# Nanobody design against an Acholeplasmataceae acyl carrier protein

The target is an acyl carrier protein from Acholeplasmataceae, one of a family that shuttles intermediates in fatty acid synthesis.

Target sequence: MIFEKIKDLIATQLSLDTSTITLDTRFKEDLGLDSLDALELVMEAEKTFQINISDATLQNFKTVQDIVFYITKNTS

Starting nanobody: QVQLVESGGGLVQAGGSLRLSCAVSGRTSSVLAVGWFRQAPGKEREFVATIIWSEDLALYADSVKGRFTISRDTAKNMVFLQMNSLKIEDTALYYCAVDTDPDSVSFDLASEYDYWGQGTQVTVSS

Structure prediction before any mutation:
Amino acid sequence: MIFEKIKDLIATQLSLDTSTITLDTRFKEDLGLDSLDALELVMEAEKTFQINISDATLQNFKTVQDIVFYITKNTS
Amino acid sequence: QVQLVESGGGLVQAGGSLRLSCAVSGRTSSVLAVGWFRQAPGKEREFVATIIWSEDLALYADSVKGRFTISRDTAKNMVFLQMNSLKIEDTALYYCAVDTDPDSVSFDLASEYDYWGQGTQVTVSS
């Protein structure tokens, strides 16, 4: 459930088909996101899941797996 | 204050299967994820797989994808690692480990896991 919500959020924010997004998808290398794109994605995730993601934590997000791991742990 | 006990290791021929178990006890309400790591002699500890406790969501190292399956039984506080199509290079001491830190992101780094078991040996022969 949470993984599907995260996939939908990423697809919507980046105007992608959800079928192109997997757990292994890399934000920079596969999707070409720059720092502003990443910040906007994280801000939308904070709003959607009602969590706070620090700047230090944000810098550790390299793949979809990283975001899924973090958000899933922090939503109950 | 979380205790982990691995079991199920042993000797198996290449191409065979083994199932590892990890019993989790103590302050289990603090458990956020349970992972498996392995260490071969003379090598650094390597991430194998992790499962998020609340959502039954599993993440794998590339080297084991399609061959290993991690699962959990929250009622029994157990985590399992089903290992199929075993290779000689899978030979290692396998550890389970618990992540209790909601701020950790790097699920594949041993330093992000707070509690560790003693390990169970898996030996794959030709």

The site centres on the target's C-terminal helix, where Phe69 offers an aromatic surface and Lys73 a positive charge, with polar Asn60, Gln65 and Asp66 nearby. The nanobody surrounds Phe69 with its Ala33, Ile52, Leu59 and Phe107, and engages Lys73 through its Leu32, Asp99, Asp101 and Ser104. Numbering is sequential along each chain and follows no antibody scheme.

All structures and binding effects here are computed, so experiments might show something different. Each variant is built on the baseline, the best design so far, and compared with it.

## 1. P102S+S106Y+F107H

With P102S+S106Y+F107H in the binder's CDR3, predicted affinity increases, and this variant becomes the baseline. Ser106 has no steady contact, whereas the longer Tyr106 lies against target Asn60 and Asp66 and hydrogen-bonds to the Asn60 backbone. Binder His107 keeps target Gln65 and Phe69 but gives up Asp66, and binder Ser102 preserves a backbone hydrogen bond to target Asn74. The tyrosine's reach may help, although this variant cannot separate the three effects.

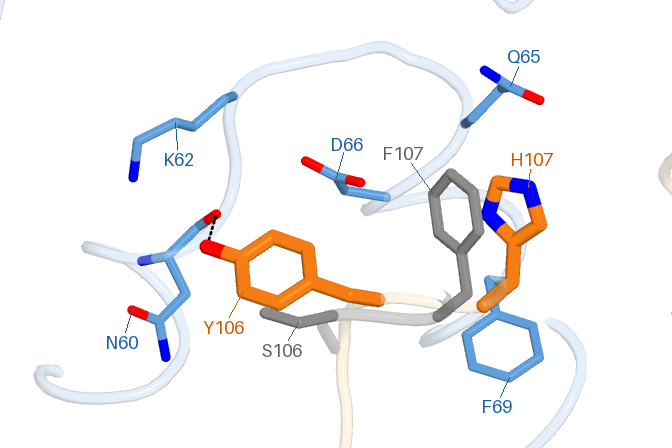
F107H and S106Y, with old side chains gray, new ones orange, and target Asn60, Lys62, Gln65, Asp66 and Phe69 blue. Dashes in these pictures mark polar contacts in a single prediction; some don't hold up in repeat predictions, and the text doesn't count them.

## 2. H107Y

H107Y decreases predicted affinity sharply. Binder His107 rests against target Gln65 and Phe69, but with tyrosine there the complex cannot be modelled reliably. The larger ring may fit poorly in this space.

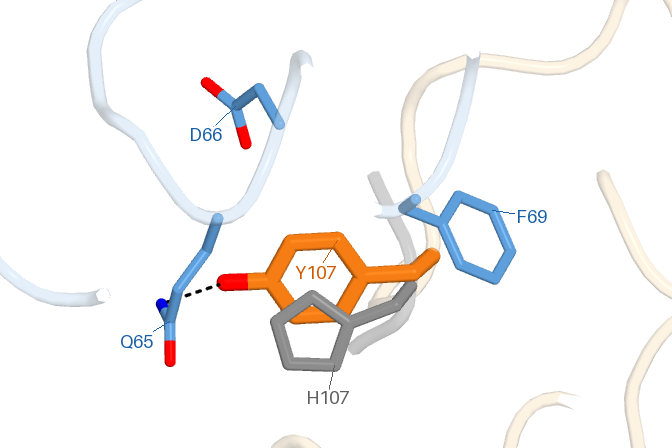
H107Y beside target Gln65, Asp66 and Phe69.

## 3. S102P+H107Y

Predicted affinity decreases with S102P+H107Y. Binder Pro102 keeps the backbone bond to target Asn74, while Tyr107 retains the histidine's packing partners and adds a hydrogen bond to target Gln65. However, binder Glu55, Leu59 and Tyr106 lose target Ile2, Leu23 and Asp66, respectively. Accommodating the tyrosine seems to cost more than its new bond returns.

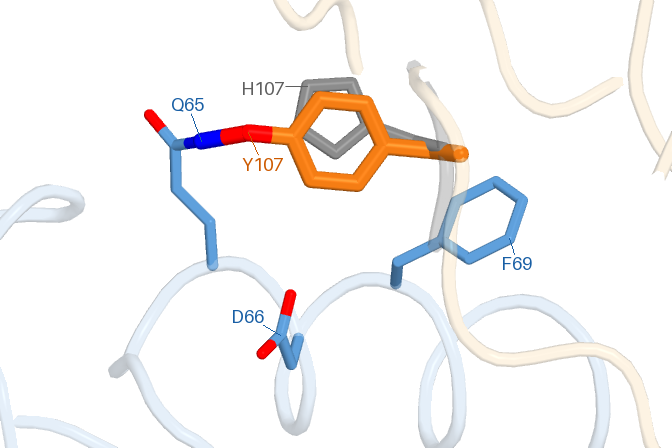
H107Y with target Gln65, Asp66 and Phe69.

## 4. I52F

For I52F in CDR2, predicted affinity decreases. Binder Ile52 touches target Phe69, Thr72 and Lys73, whereas phenylalanine keeps only the first two. Binder Leu57 also loses target Thr72, suggesting that the rigid ring disturbs how the loop sits on the helix.

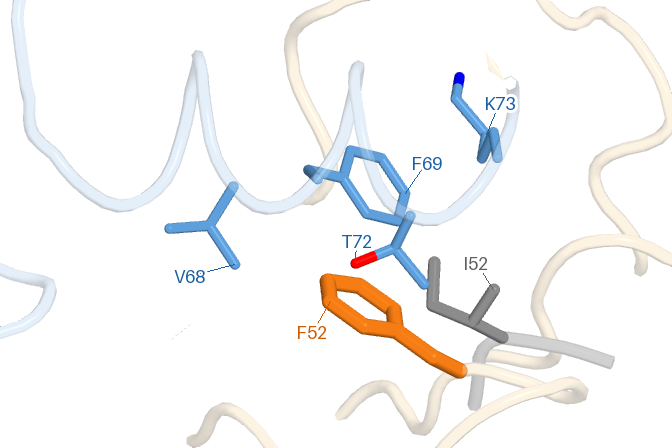
I52F near target Val68, Phe69, Thr72 and Lys73.

## 5. V105Y

V105Y in CDR3 brings a large decrease in predicted affinity. Binder Val105 nestles among target Asn60, Phe61 and Asp66, and the variant has no dependable binding geometry. A space that suits a short, branched side chain is probably too tight for tyrosine.

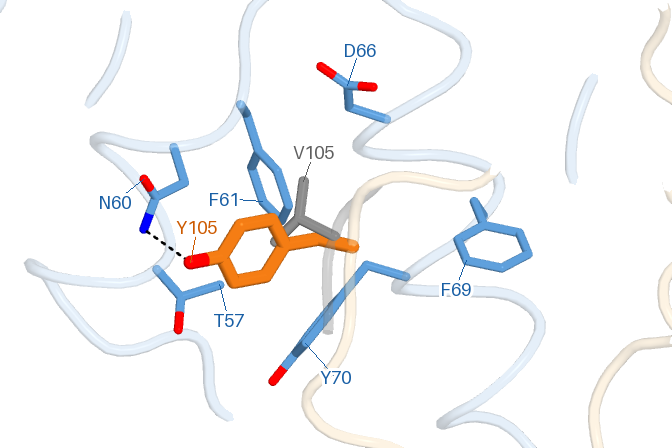
V105Y among target Thr57, Asn60, Phe61, Asp66, Phe69 and Tyr70.

## 6. L59V+Y106P+H107F

Predicted affinity decreases steeply with L59V+Y106P+H107F. In the baseline, binder Leu59 touches target Leu23 and Phe69, while binder Tyr106 and His107 cover target Asn60, Gln65, Asp66 and Phe69. The variant's placement is too uncertain to read new contacts. Valine has less reach, and proline removes a ring and constrains the backbone, but no single cause can be assigned.

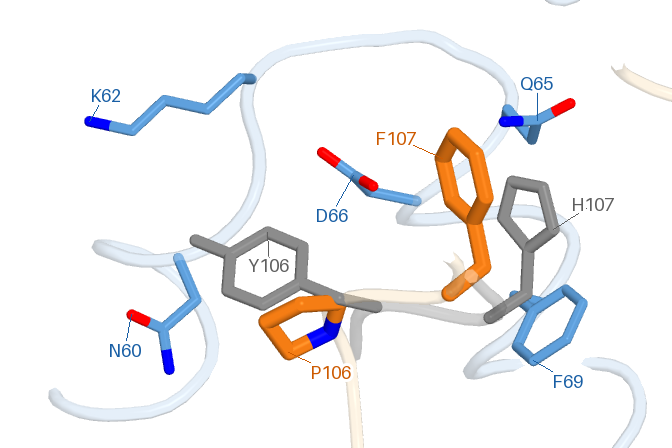
H107F and Y106P beside target Asn60, Lys62, Gln65, Asp66 and Phe69.

## 7. Y113V

Y113V in CDR3 greatly decreases predicted affinity. Binder Tyr113 only grazes target Phe69, yet replacing it leaves no reliable model of the complex. Direct contacts do not explain this; the tyrosine may support the loop's shape.

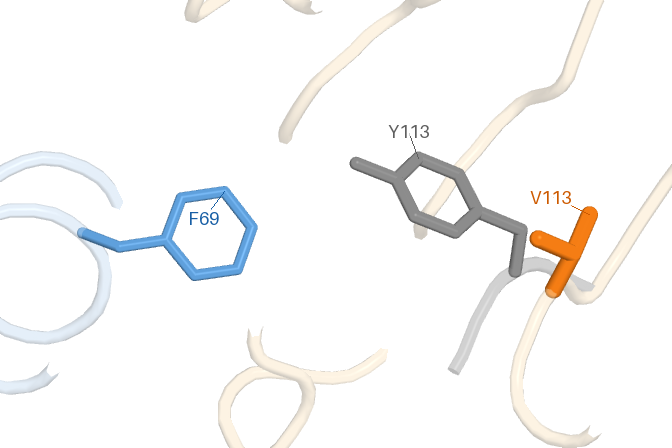
Y113V near target Phe69, with the variant overlaid on the baseline's pose.

## 8. L32Y+I52Q+S102D

With L32Y+I52Q+S102D, which spans all three CDRs, predicted affinity decreases strongly. Binder Leu32 and Ile52 both lean on target Lys73, and the Ser102 backbone bonds to target Asn74. Their replacements cannot be placed with confidence. Added bulk, lost hydrophobic surface or another charge in an already acidic CDR3 could each contribute.

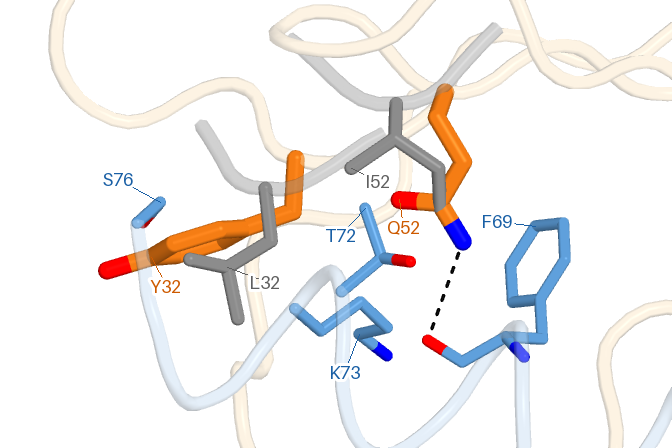
I52Q and L32Y with target Phe69, Thr72, Lys73 and Ser76.

## 9. L57F

L57F in CDR2 increases predicted affinity and joins the baseline. Binder Leu57 touches target Thr72, while the phenylalanine settles against target Val68. Its broad ring plausibly covers this hydrophobic part of the helix better.

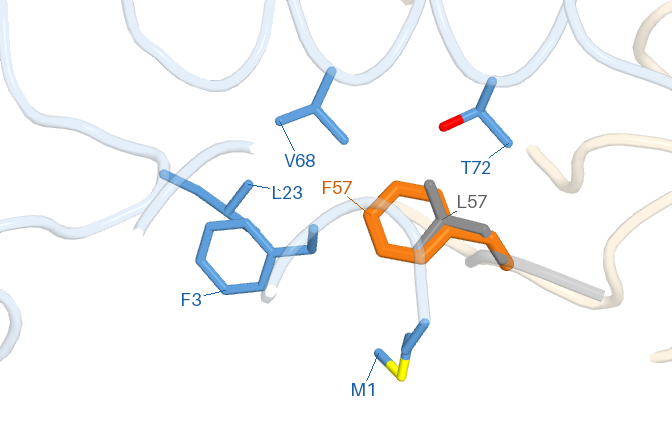
L57F near target Met1, Phe3, Leu23, Val68 and Thr72.

## 10. I52Y+E55I

A large decrease in predicted affinity follows I52Y+E55I. Binder Tyr52 keeps the isoleucine's partners and hydrogen-bonds to the backbone of target Phe69, while binder Ile55 touches target Thr72 as glutamate does. Binder His107 gains a hydrogen bond to target Gln65, but binder Leu59 loses target Phe69. As with I52F, a ring may displace neighbouring packing, though removing the glutamate could also matter.

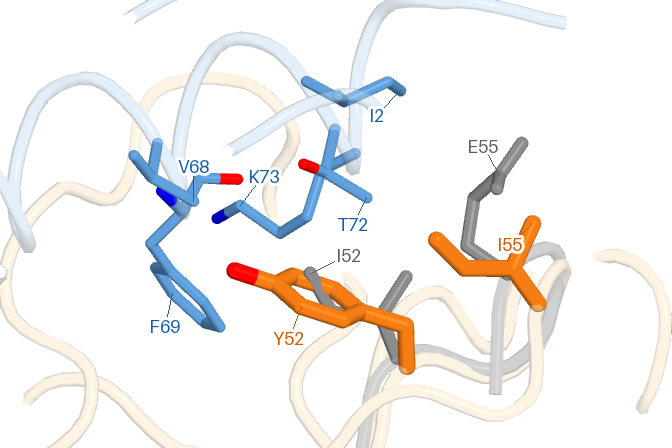
I52Y and E55I beside target Ile2, Val68, Phe69, Thr72 and Lys73.

## 11. Y113W

Predicted affinity decreases with Y113W. Both side chains merely brush target Phe69, so the contacts offer no explanation. Since the smaller valine also fares worse, this binder position seems to suit tyrosine's particular shape or hydroxyl.

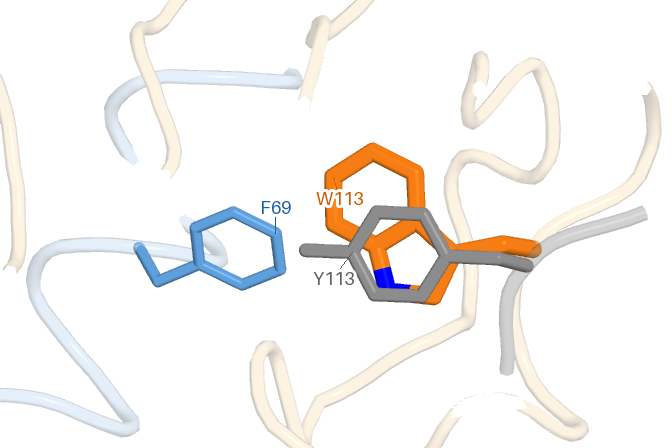
Y113W beside target Phe69.

## 12. H107F

H107F restores the starting residue, and predicted affinity decreases sharply. Either ring contacts target Gln65 and Phe69. Binder Tyr106 loses its packing against target Asp66 while gaining a hydrogen bond to Asn60, and binder Leu59 picks up target Gln65. This reversal isolates the value of histidine in the current baseline, perhaps because a smaller, polar ring better suits the polar edge of the site.

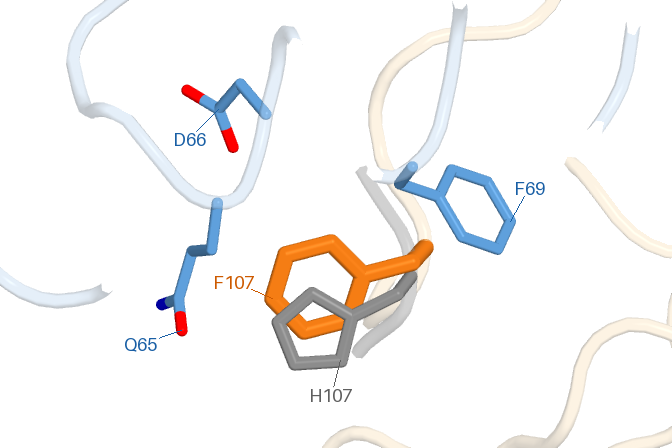
H107F near target Gln65, Asp66 and Phe69.

## 13. L32R+D103Y

For L32R+D103Y, predicted affinity decreases greatly. In the baseline, binder Leu32 lies against target Lys73, and binder Asp103 skims target Thr57 and Tyr70. No trustworthy arrangement emerges for the variant. Arginine might repel the lysine, but its effect cannot be separated from the tyrosine's.

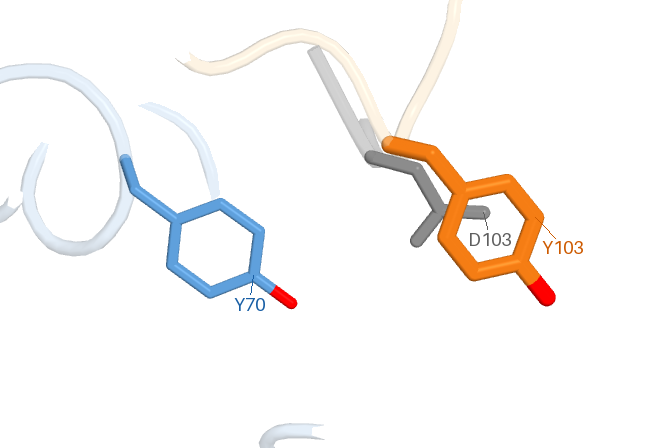
D103Y near target Tyr70, with the variant overlaid on the baseline's pose.

## 14. Y106R

Y106R produces a steep decrease in predicted affinity. Arginine could in principle pair with target Asp66, but it hardly reaches either that residue or Asn60. The tyrosine's packing and its bond to the target backbone disappear, which suggests that this patch favors a flat, hydrogen-bonding ring over a flexible positive charge.

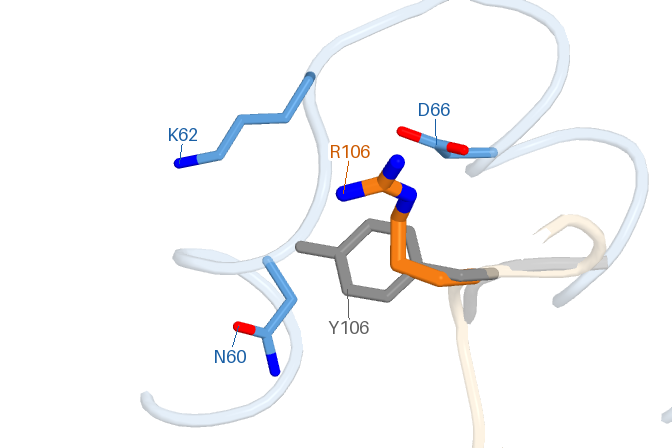
Y106R beside target Asn60, Lys62 and Asp66.

## 15. I52T+E112D

Predicted affinity increases with I52T+E112D, and both substitutions enter the baseline. Binder Thr52 retains target Phe69, Thr72 and Lys73. Nearby, binder Ser54 gains a hydrogen bond to the backbone of target Thr75 and contact with Ser76, while binder Phe57 adds target Thr72. The smaller, still branched threonine may let CDR2 settle closer. Neither residue at binder position 112 steadily contacts the target, but an indirect contribution remains possible.

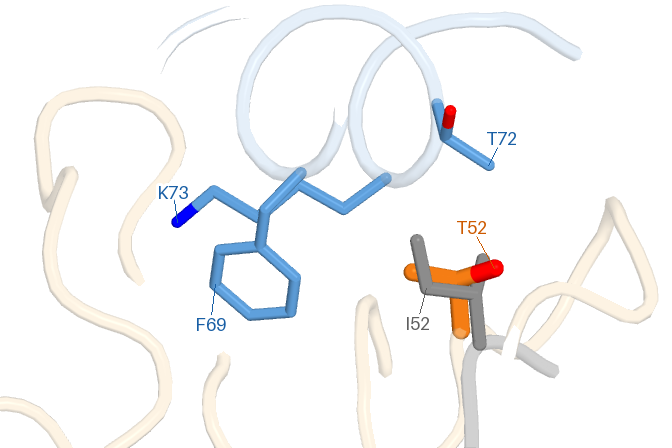
I52T with target Phe69, Thr72 and Lys73.

## 16. L32E+D103Q+S104Y

L32E+D103Q+S104Y strongly decreases predicted affinity. Binder Glu32 still touches target Lys73, and binder Gln103 gains packing and a hydrogen bond with target Tyr70. However, binder Tyr104 keeps only the backbone bond to Lys73, losing the one from the serine side chain. Binder Thr52 also loses that lysine, and Phe57 loses target Thr72. A looser hold on Lys73 may outweigh the gains.

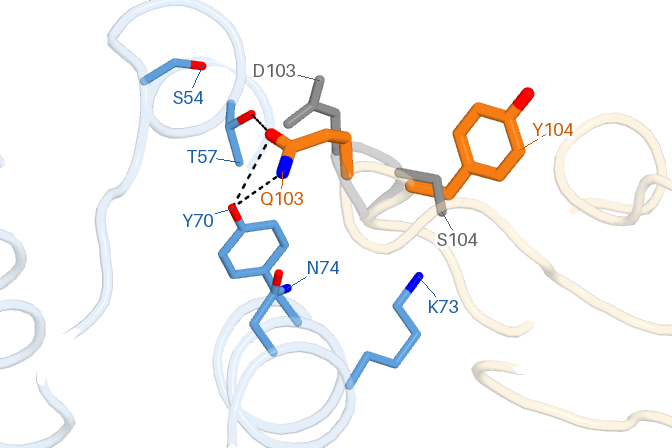
D103Q and S104Y near target Ser54, Thr57, Tyr70, Lys73 and Asn74.

## 17. T52S+D103L+Y106S

With T52S+D103L+Y106S, the decrease in predicted affinity is large. The binder cannot be positioned reliably, so only the old contacts offer clues. The serines remove a methyl group from binder Thr52, beside target Phe69, and the ring covering target Asn60 and Asp66. Leucine replaces an aspartate with little target contact. Lost packing is plausible, but no substitution is isolated.

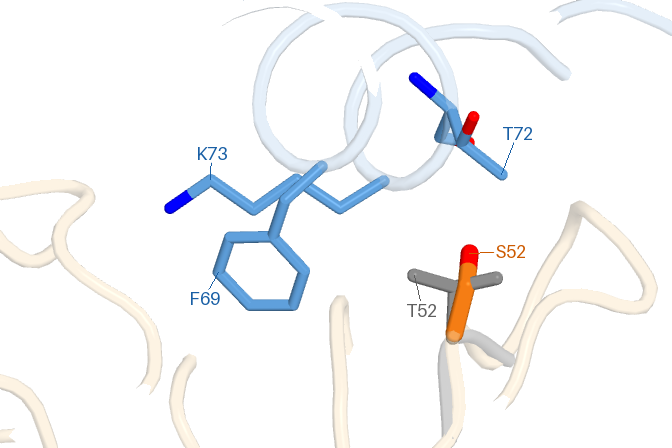
T52S near target Phe69, Thr72 and Lys73, with the variant overlaid on the baseline's pose.

## The resulting design

Variant 15 is the best overall and carries I52T+L57F+P102S+S106Y+F107H+E112D. Its predicted affinity is far higher than the starting nanobody's, and its interface is modelled with confidence.

Final sequence: QVQLVESGGGLVQAGGSLRLSCAVSGRTSSVLAVGWFRQAPGKEREFVATITWSEDFALYADSVKGRFTISRDTAKNMVFLQMNSLKIEDTALYYCAVDTDSDSVYHDLASDYDYWGQGTQVTVSS

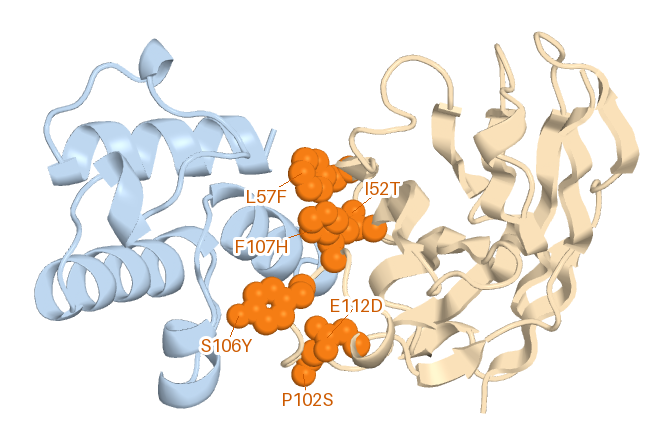
The final complex, with the target pale blue, the binder pale orange and side chains that differ from the start as orange spheres.

## What this target wants from a binder

The predictions favor close packing around target Phe69, supplied by binder Ala33, Thr52, Leu59 and His107. Target Lys73 is held by packing from binder Leu32 and Thr52, a salt bridge from Asp99, and hydrogen bonds from Asp101 and Ser104. The separate value of most of these contacts is untested.

In CDR2, the favored pattern is a compact, branched residue at 52 and phenylalanine at 57, which in the final design reaches target Leu23, Val68 and Thr72. In CDR3, it is a small valine at 105, a tyrosine that both packs and hydrogen-bonds at 106, and the polar ring of histidine at 107. Binder Tyr113 is also preferred despite its marginal contact.

The predictions argue against aromatic rings at binder position 52, tyrosine at 105, arginine at 106, phenylalanine or tyrosine at 107, and valine or tryptophan at 113. They also caution against trading established packing for a new hydrogen bond, since several variants that do so lose predicted affinity.